User: The target is the KEOPS complex Pcc1-like subunit from Halobaculum: MPAPDAYDHRAVLRFPYPDQRRASVVHGAIAVEVGDIDDERSTAAVDRAGDTVEVTVRARDLVALRAGVNTWTRLVETAETVAATAER

The starting nanobody, numbered sequentially, is: EVQLVESGGGVVQPGGSLRLSCAASGSTSGIIIMAWYRQAPGKQRELVALINRKDWTYSADSVKGRFTISRVNAKDTVYLQMNSLRPEDTALYYCYMLMLRSGRPLRYWGQGTLVTVSS

The two are predicted to dock like this:
Amino acid sequence: MPAPDAYDHRAVLRFPYPDQRRASVVHGAIAVEVGDIDDERSTAAVDRAGDTVEVTVRARDLVALRAGVNTWTRLVETAETVAATAER
Amino acid sequence: EVQLVESGGGVVQPGGSLRLSCAASGSTSGIIIMAWYRQAPGKQRELVALINRKDWTYSADSVKGRFTISRVNAKDTVYLQMNSLRPEDTALYYCYMLMLRSGRPLRYWGQGTLVTVSS
């Protein structure tokens, strides 16, 4: 595992939801992936504050940061479909 | 290719219990969420309960305290224990699994198993 300060680039992604229940489902769906989809150039943390899920991506460089952001955005989008209880 | 097969549905009296099971076949690596949904006639399909691969669970308010989702890691099987059943629990119950493969999310649905709660 690289040294903590090797991850100099950071992005915070905030995903608001209509209620705390929806946010809890999204958080629960994606929190398990912390550590499992990291690579040598990036890592992530997931947290929930009320109705908002927050994903913090840290990376060694901007290319890795963008890749991590895209991956976590896609994962959050997928988790949202689970939480929506949608017909179809 | 992945197939989900539900079982355990049937007819039961109010206050009774049923246990639904859902087994996945095929290549099942990458499962991140297993869930149960239900759809009653004339109503929208709704999420009943879900479990992630680290056993965090969620249940809808309408079933909280009565239904328990669980899983068996080694078999890619998810269960829904339904206790204190009520007529409003009558529905077609669907198994759902969300998998992550090479960064791509994949969604799989079972065909459904019918639960009827009536005298």

Model: All structures and binding effects here are computed, and would need confirming by experiment.

User: In the binder's CDR2, R53 touches target V32 and forms salt bridges with E33 and D36, while W56 rests on target S24 and G28. Suppose R to Y at position 53 and W to Y at position 56 are introduced. What happens to binding?

Model: It would probably weaken. The mutant has no reliable modelled placement, so the starting design stays. Tyrosine cannot form those salt bridges and offers less surface than tryptophan, so either substitution could be responsible.

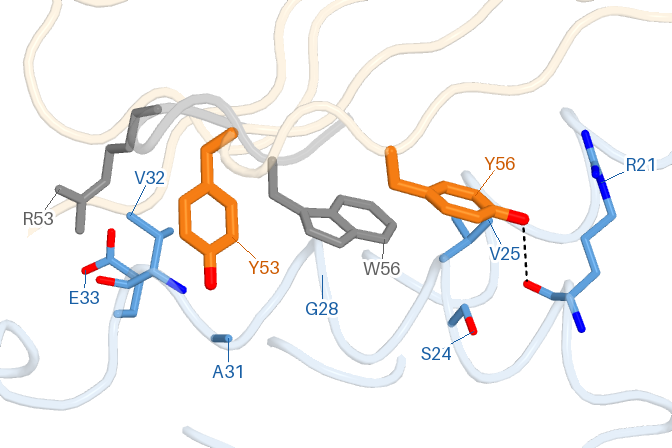
Positions 53 and 56 changing to Y near target G28, V32 and E33, with old side chains gray, new ones orange and target residues blue. Here and below, any dashes link polar atoms that lie close in one sampled model; the discussion ignores those that don't recur across predictions.

User: Binder I33, in CDR1, touches target A29, and K54, in CDR2, touches target V32. Do I to F at position 33 and K to A at position 54 make it stick better?

Model: Yes, predicted binding improves greatly, making this the best design so far. F33 reaches both A29 and V82 on the target, while A54 has no lasting contact. The binder shifts, gaining packing on target I30 and A29 but losing its E33 salt bridge and other contacts with V82. The larger ring may bridge two hydrophobic helical sites, though its effect is not isolated.

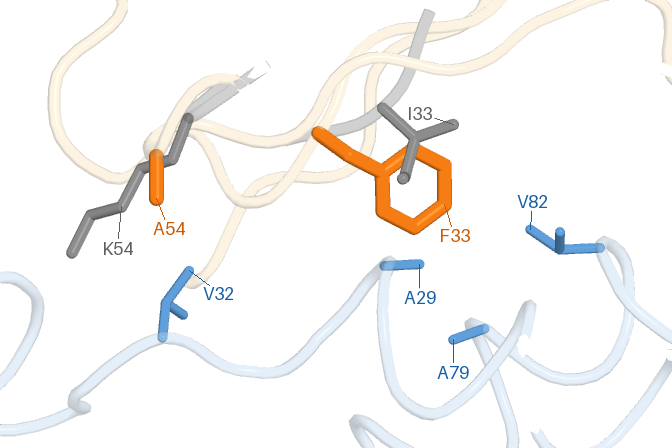
F33 and A54 with target A29, V32 and V82.

User: Binder R53 now lies against target V32 and D36, and L100, in CDR3, against target I37 and T71. Tell me whether R to I at position 53 with L to Y at position 100 affects binding.

Model: It seems to: predicted binding weakens sharply, and no convincing complex emerges. Tyrosine may be too bulky or polar for the leucine's site, but the isoleucine could also contribute.

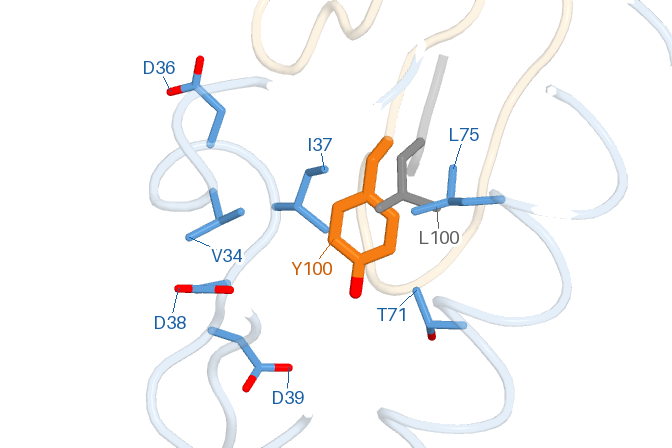
L to Y at position 100, near target I37, T71 and L75.

User: Binder G30, in CDR1, has no stable contact, and L98, in CDR3, touches target L75, T78 and A79. Is the mutant with G to E at position 30 and L to I at position 98 a poorer binder than the best design so far?

Model: Yes, it is predicted to be much poorer, with an uncertain placement. Glutamate might restrict the loop or be repelled by nearby target acids, and isoleucine's shape might fit less well.

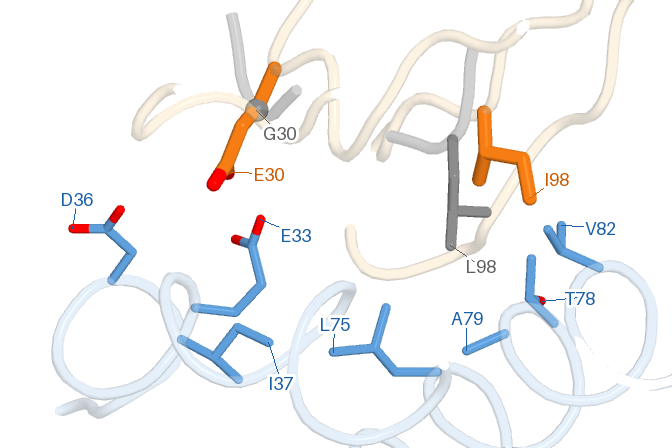
E30 and I98 with target E33, D36, L75 and T78.

User: Binder F33 spans target A29 and V82, and R107, in CDR3, touches target T78. Is binding preserved with F to M at position 33 and R to N at position 107?

Model: No, it is expected to fall steeply, and the binder finds no dependable position. Methionine lacks the broad, rigid ring and asparagine lacks arginine's reach, so both could cost packing.

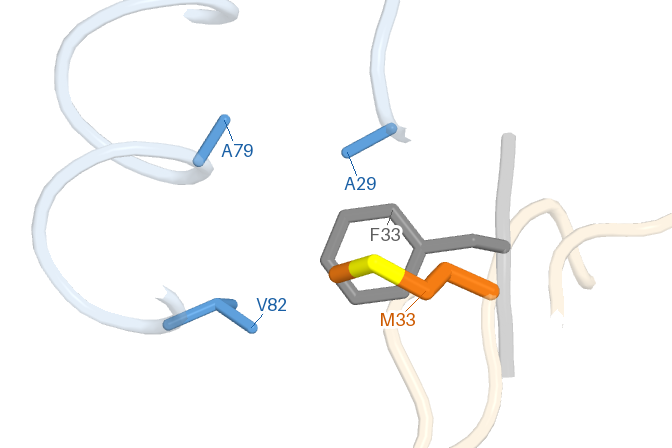
F to M at position 33, near target A29, A79 and V82.

User: Binder L100 touches target I37 and T71, while G103, also in CDR3, grazes target D38, T71 and R74. What would L to V at position 100 and G to L at position 103 do?

Model: Binding would likely weaken. V100 keeps its partners and adds target L75, while L103 touches target A67 and makes a backbone hydrogen bond to T71. However, binder P105 and R107 leave target T78, and binder N52 leaves A29. The local gains may come at the expense of the wider fit.

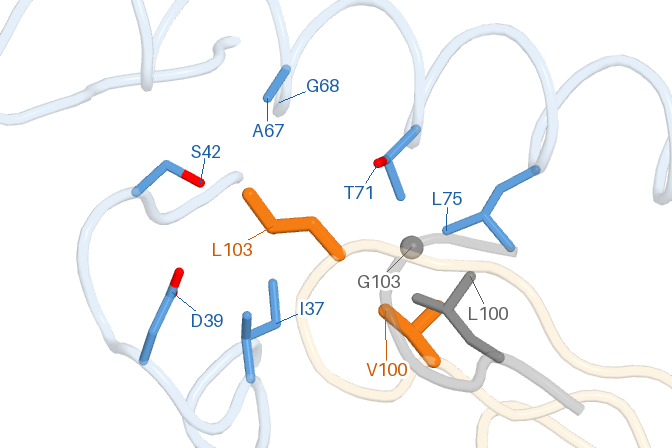
V100 and L103 with target I37, A67, T71 and L75.

User: Binder R53 contacts target V32 and D36, and Y58, in CDR2, contacts target V25. Do R to W at position 53 and Y to F at position 58 help it bind?

Model: No, predicted binding stays roughly level, so neither is kept. W53 retains only V32, and F58 adds target A86. The binder gains contacts with target L75, T85 and R88 but loses some with A29 and T78, which may cancel out.

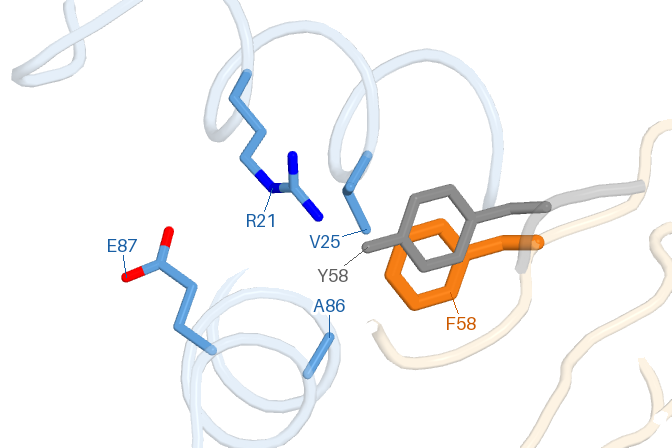
Y to F at position 58, near target V25 and A86.

User: Binder W56 covers target G28, and R104, in CDR3, sits near the like-charged target R74. Tell me whether W to Y at position 56 with R to D at position 104 matters.

Model: It appears to: modelled binding weakens. Y56 still covers G28, D104 forms a salt bridge with R74, and binder G103 gains a backbone hydrogen bond to target T71. Yet some packing on target A29 and T78 disappears. Both mutants carrying Y56 fare worse, hinting that the exposed helix at G28 suits tryptophan's larger face.

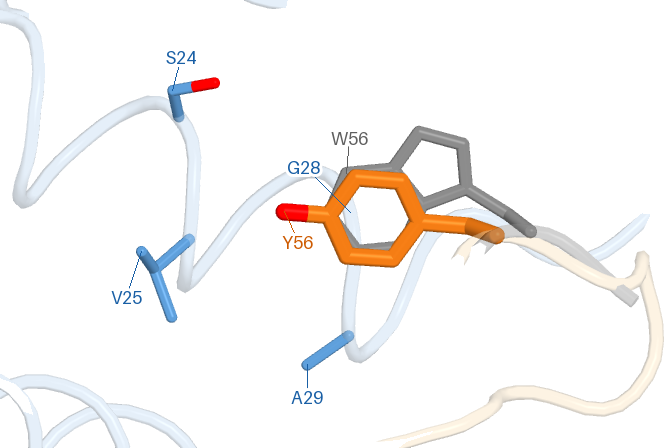
W to Y at position 56, near target S24, G28 and A29.

User: In CDR2, binder N52 hydrogen bonds to the backbone of target G28 and touches A29. In CDR3, S102 has a backbone hydrogen bond to target D38. Is the mutant with N to A at position 52 and S to K at position 102 a poorer binder?

Model: Yes, far poorer in the prediction. A52 still touches A29 but loses the hydrogen bond, K102 holds no contact, and binder P105 leaves target T78. Losing two polar anchors plausibly explains the drop.

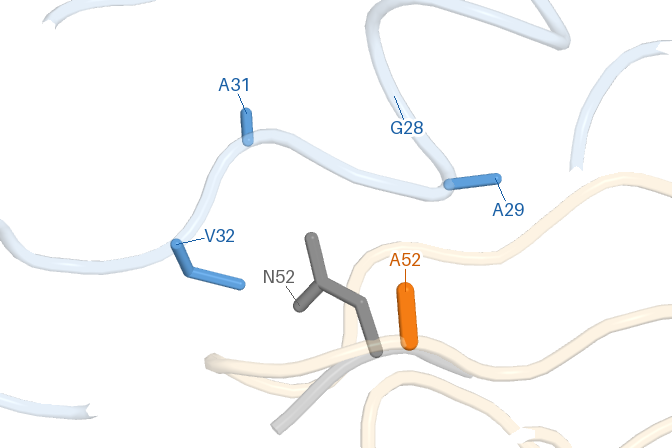
N to A at position 52, near target G28, A29 and V32.

User: Binder D55, in CDR2, has no consistent contact, and Y58 touches target V25. Is binding preserved with D to G at position 55 and Y to F at position 58?

Model: It is predicted to be preserved and improved, so this becomes the best design so far. F58 touches target V25 and A86, a nonpolar pair, and G55 remains out of contact. F58 brought no net gain alongside W53, so either glycine helps, perhaps by easing the loop's turn, or W53 masked a benefit.

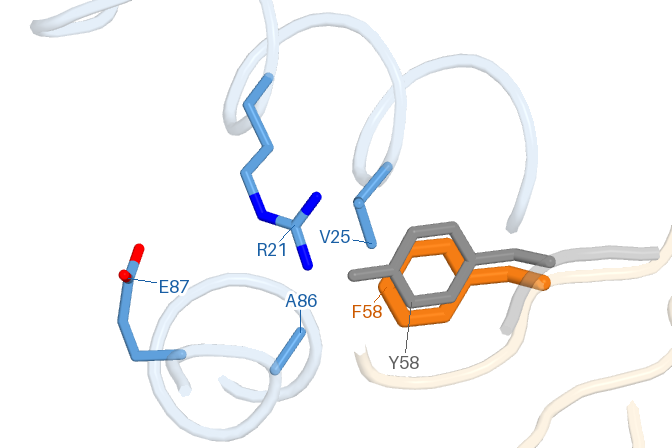
Y to F at position 58, with target R21, V25 and A86.

User: Binder F58 now rests on target V25 and A86, and L98 on target T78. Suppose we introduce F to L at position 58 and L to F at position 98. What follows?

Model: Binding would probably weaken greatly, with no trustworthy arrangement of the complex. Leucine may be too small to span V25 and A86, while phenylalanine may crowd the helix at T78.

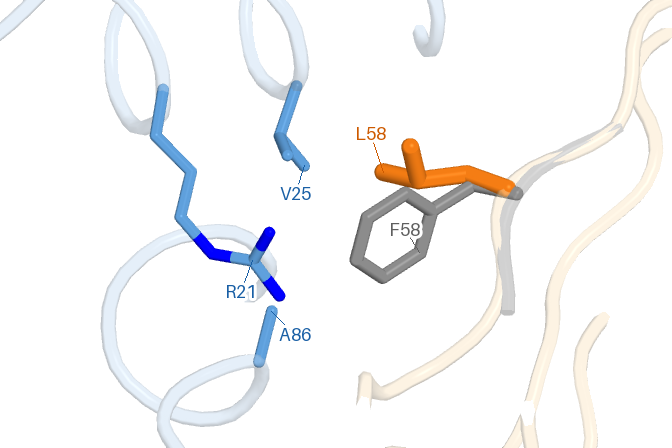
F to L at position 58, overlaid on the earlier design's pose near target V25 and A86.

User: Binder R53 touches target V32, and L98 touches target T78. Do R to S at position 53 and L to V at position 98 strengthen binding?

Model: Yes, computed binding improves, giving a new best design so far. S53 only brushes V32, and V98 keeps T78. The contacts do not explain the gain, though a compact side chain at 98 may let the surfaces settle together.

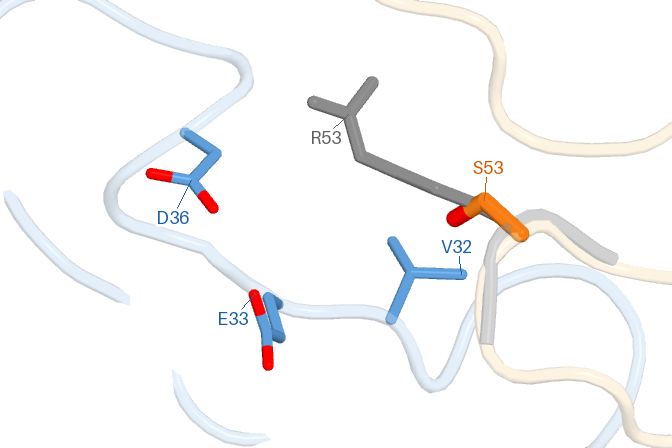
R to S at position 53, near target V32, E33 and D36.

User: Binder N52 bonds to the target's G28 backbone and touches V32, while F58 touches target V25 and A86. Tell me whether N to A at position 52 with F to M at position 58 changes binding.

Model: It seems to: predicted binding drops sharply, and the binder's position becomes uncertain. As in the earlier A52 mutant, the side chain cannot make the hydrogen bond, and removing the ring at 58 may add to the loss.

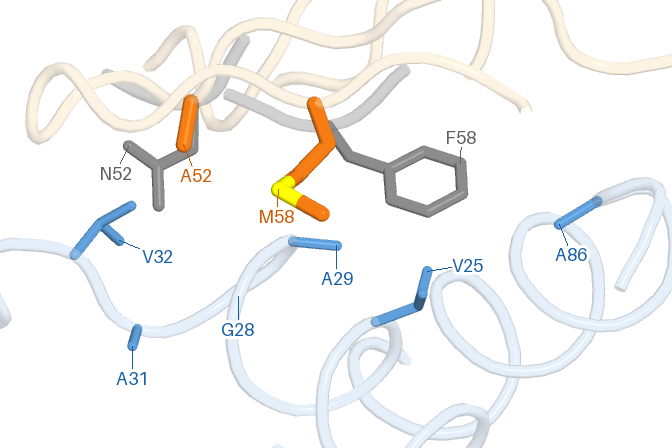
A52 and M58 overlaid on the earlier design's pose near target V25, G28, V32 and A86.

User: Binder V98 touches target T78, and R104 remains near target R74. Is the mutant with V to H at position 98 and R to Q at position 104 a poorer binder?

Model: Yes, it is expected to be much poorer, and no clear binding mode appears. Glutamine removes a charge repulsion, but histidine may be too large and polar at 98. Their effects cannot be separated.

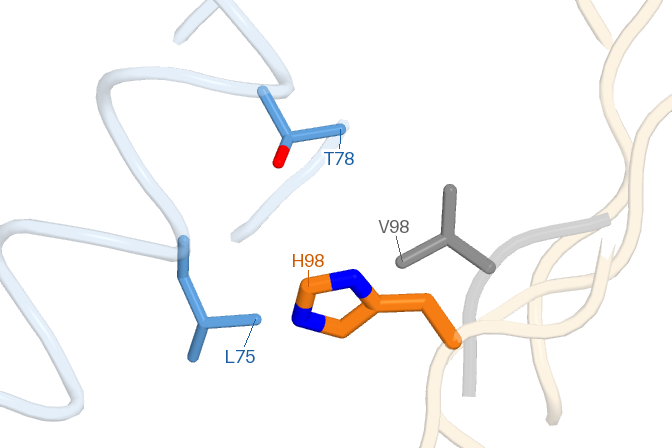
V to H at position 98, near target L75 and T78.

User: Binder F33 contacts target A29 and V82, and the backbone of G103 hydrogen bonds to target T71 and R74. Does binding survive F to H at position 33 and G to P at position 103?

Model: Predicted binding is greatly reduced, with no credible placement. Histidine brings polarity to a hydrophobic patch, while proline stiffens the loop and removes a backbone hydrogen bond donor. Either could be damaging.

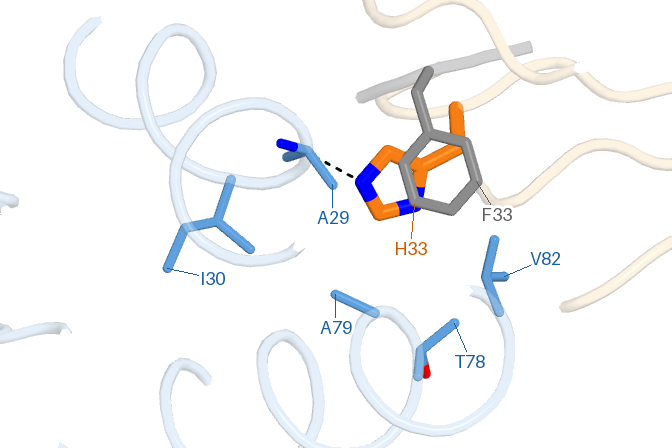
F to H at position 33, near target A29 and V82.

User: Binder N52 contacts target G28 and V32, and P105, in CDR3, lies against target R74 and L75. What would N to F at position 52 and P to H at position 105 do?

Model: Binding would likely be far weaker, and the modelled complex is unreliable. Phenylalanine cannot supply the hydrogen bond to G28, and histidine may disturb the loop shape that proline supports.

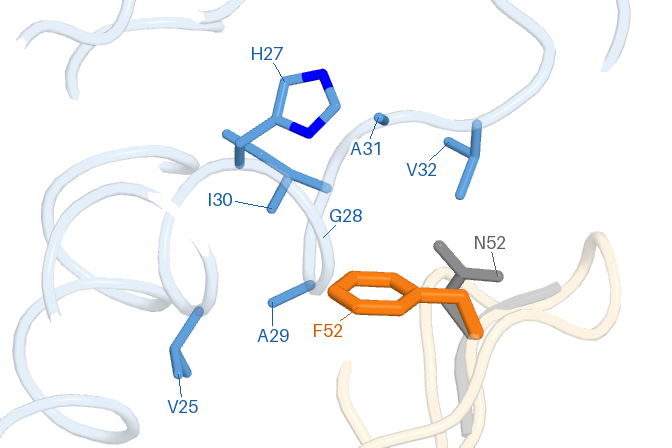
N to F at position 52, overlaid on the earlier design's pose near target G28, A29 and V32.

User: Which design is best overall, and what does this target want?

Model: The best carries F33, S53, A54, G55, F58 and V98. It has a confidently modelled interface and is predicted to bind far better than the start: EVQLVESGGGVVQPGGSLRLSCAASGSTSGIIFMAWYRQAPGKQRELVALINSAGWTFSADSVKGRFTISRVNAKDTVYLQMNSLRPEDTALYYCYMVMLRSGRPLRYWGQGTLVTVSS

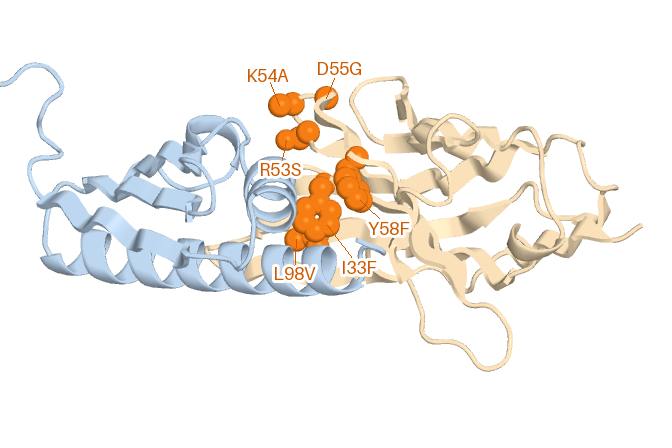
The final complex, with the target pale blue, the binder pale orange and side chains that differ from the start as orange spheres.

The predictions favor hydrophobic cover of the target's helices: binder F33 across A29 and V82, F58 across V25 and A86, W56 over G28, a compact V98 on T78, and L100 against I37, T71 and L75. Polar anchors complete the fit, with binder N52 bonding to the target's G28 backbone, G103 to T71 and R74, R107 to T78, and framework Y37 to T85. Small residues suffice at binder positions 53 to 55.

Since substitutions come in pairs, individual preferences remain inferences. The predictions argue against replacing binder N52, giving up the phenylalanines at 33 and 58, shrinking W56, placing rings at 98 or 100, or filling in G103. A new salt bridge to target R74 does not by itself ensure better predicted binding.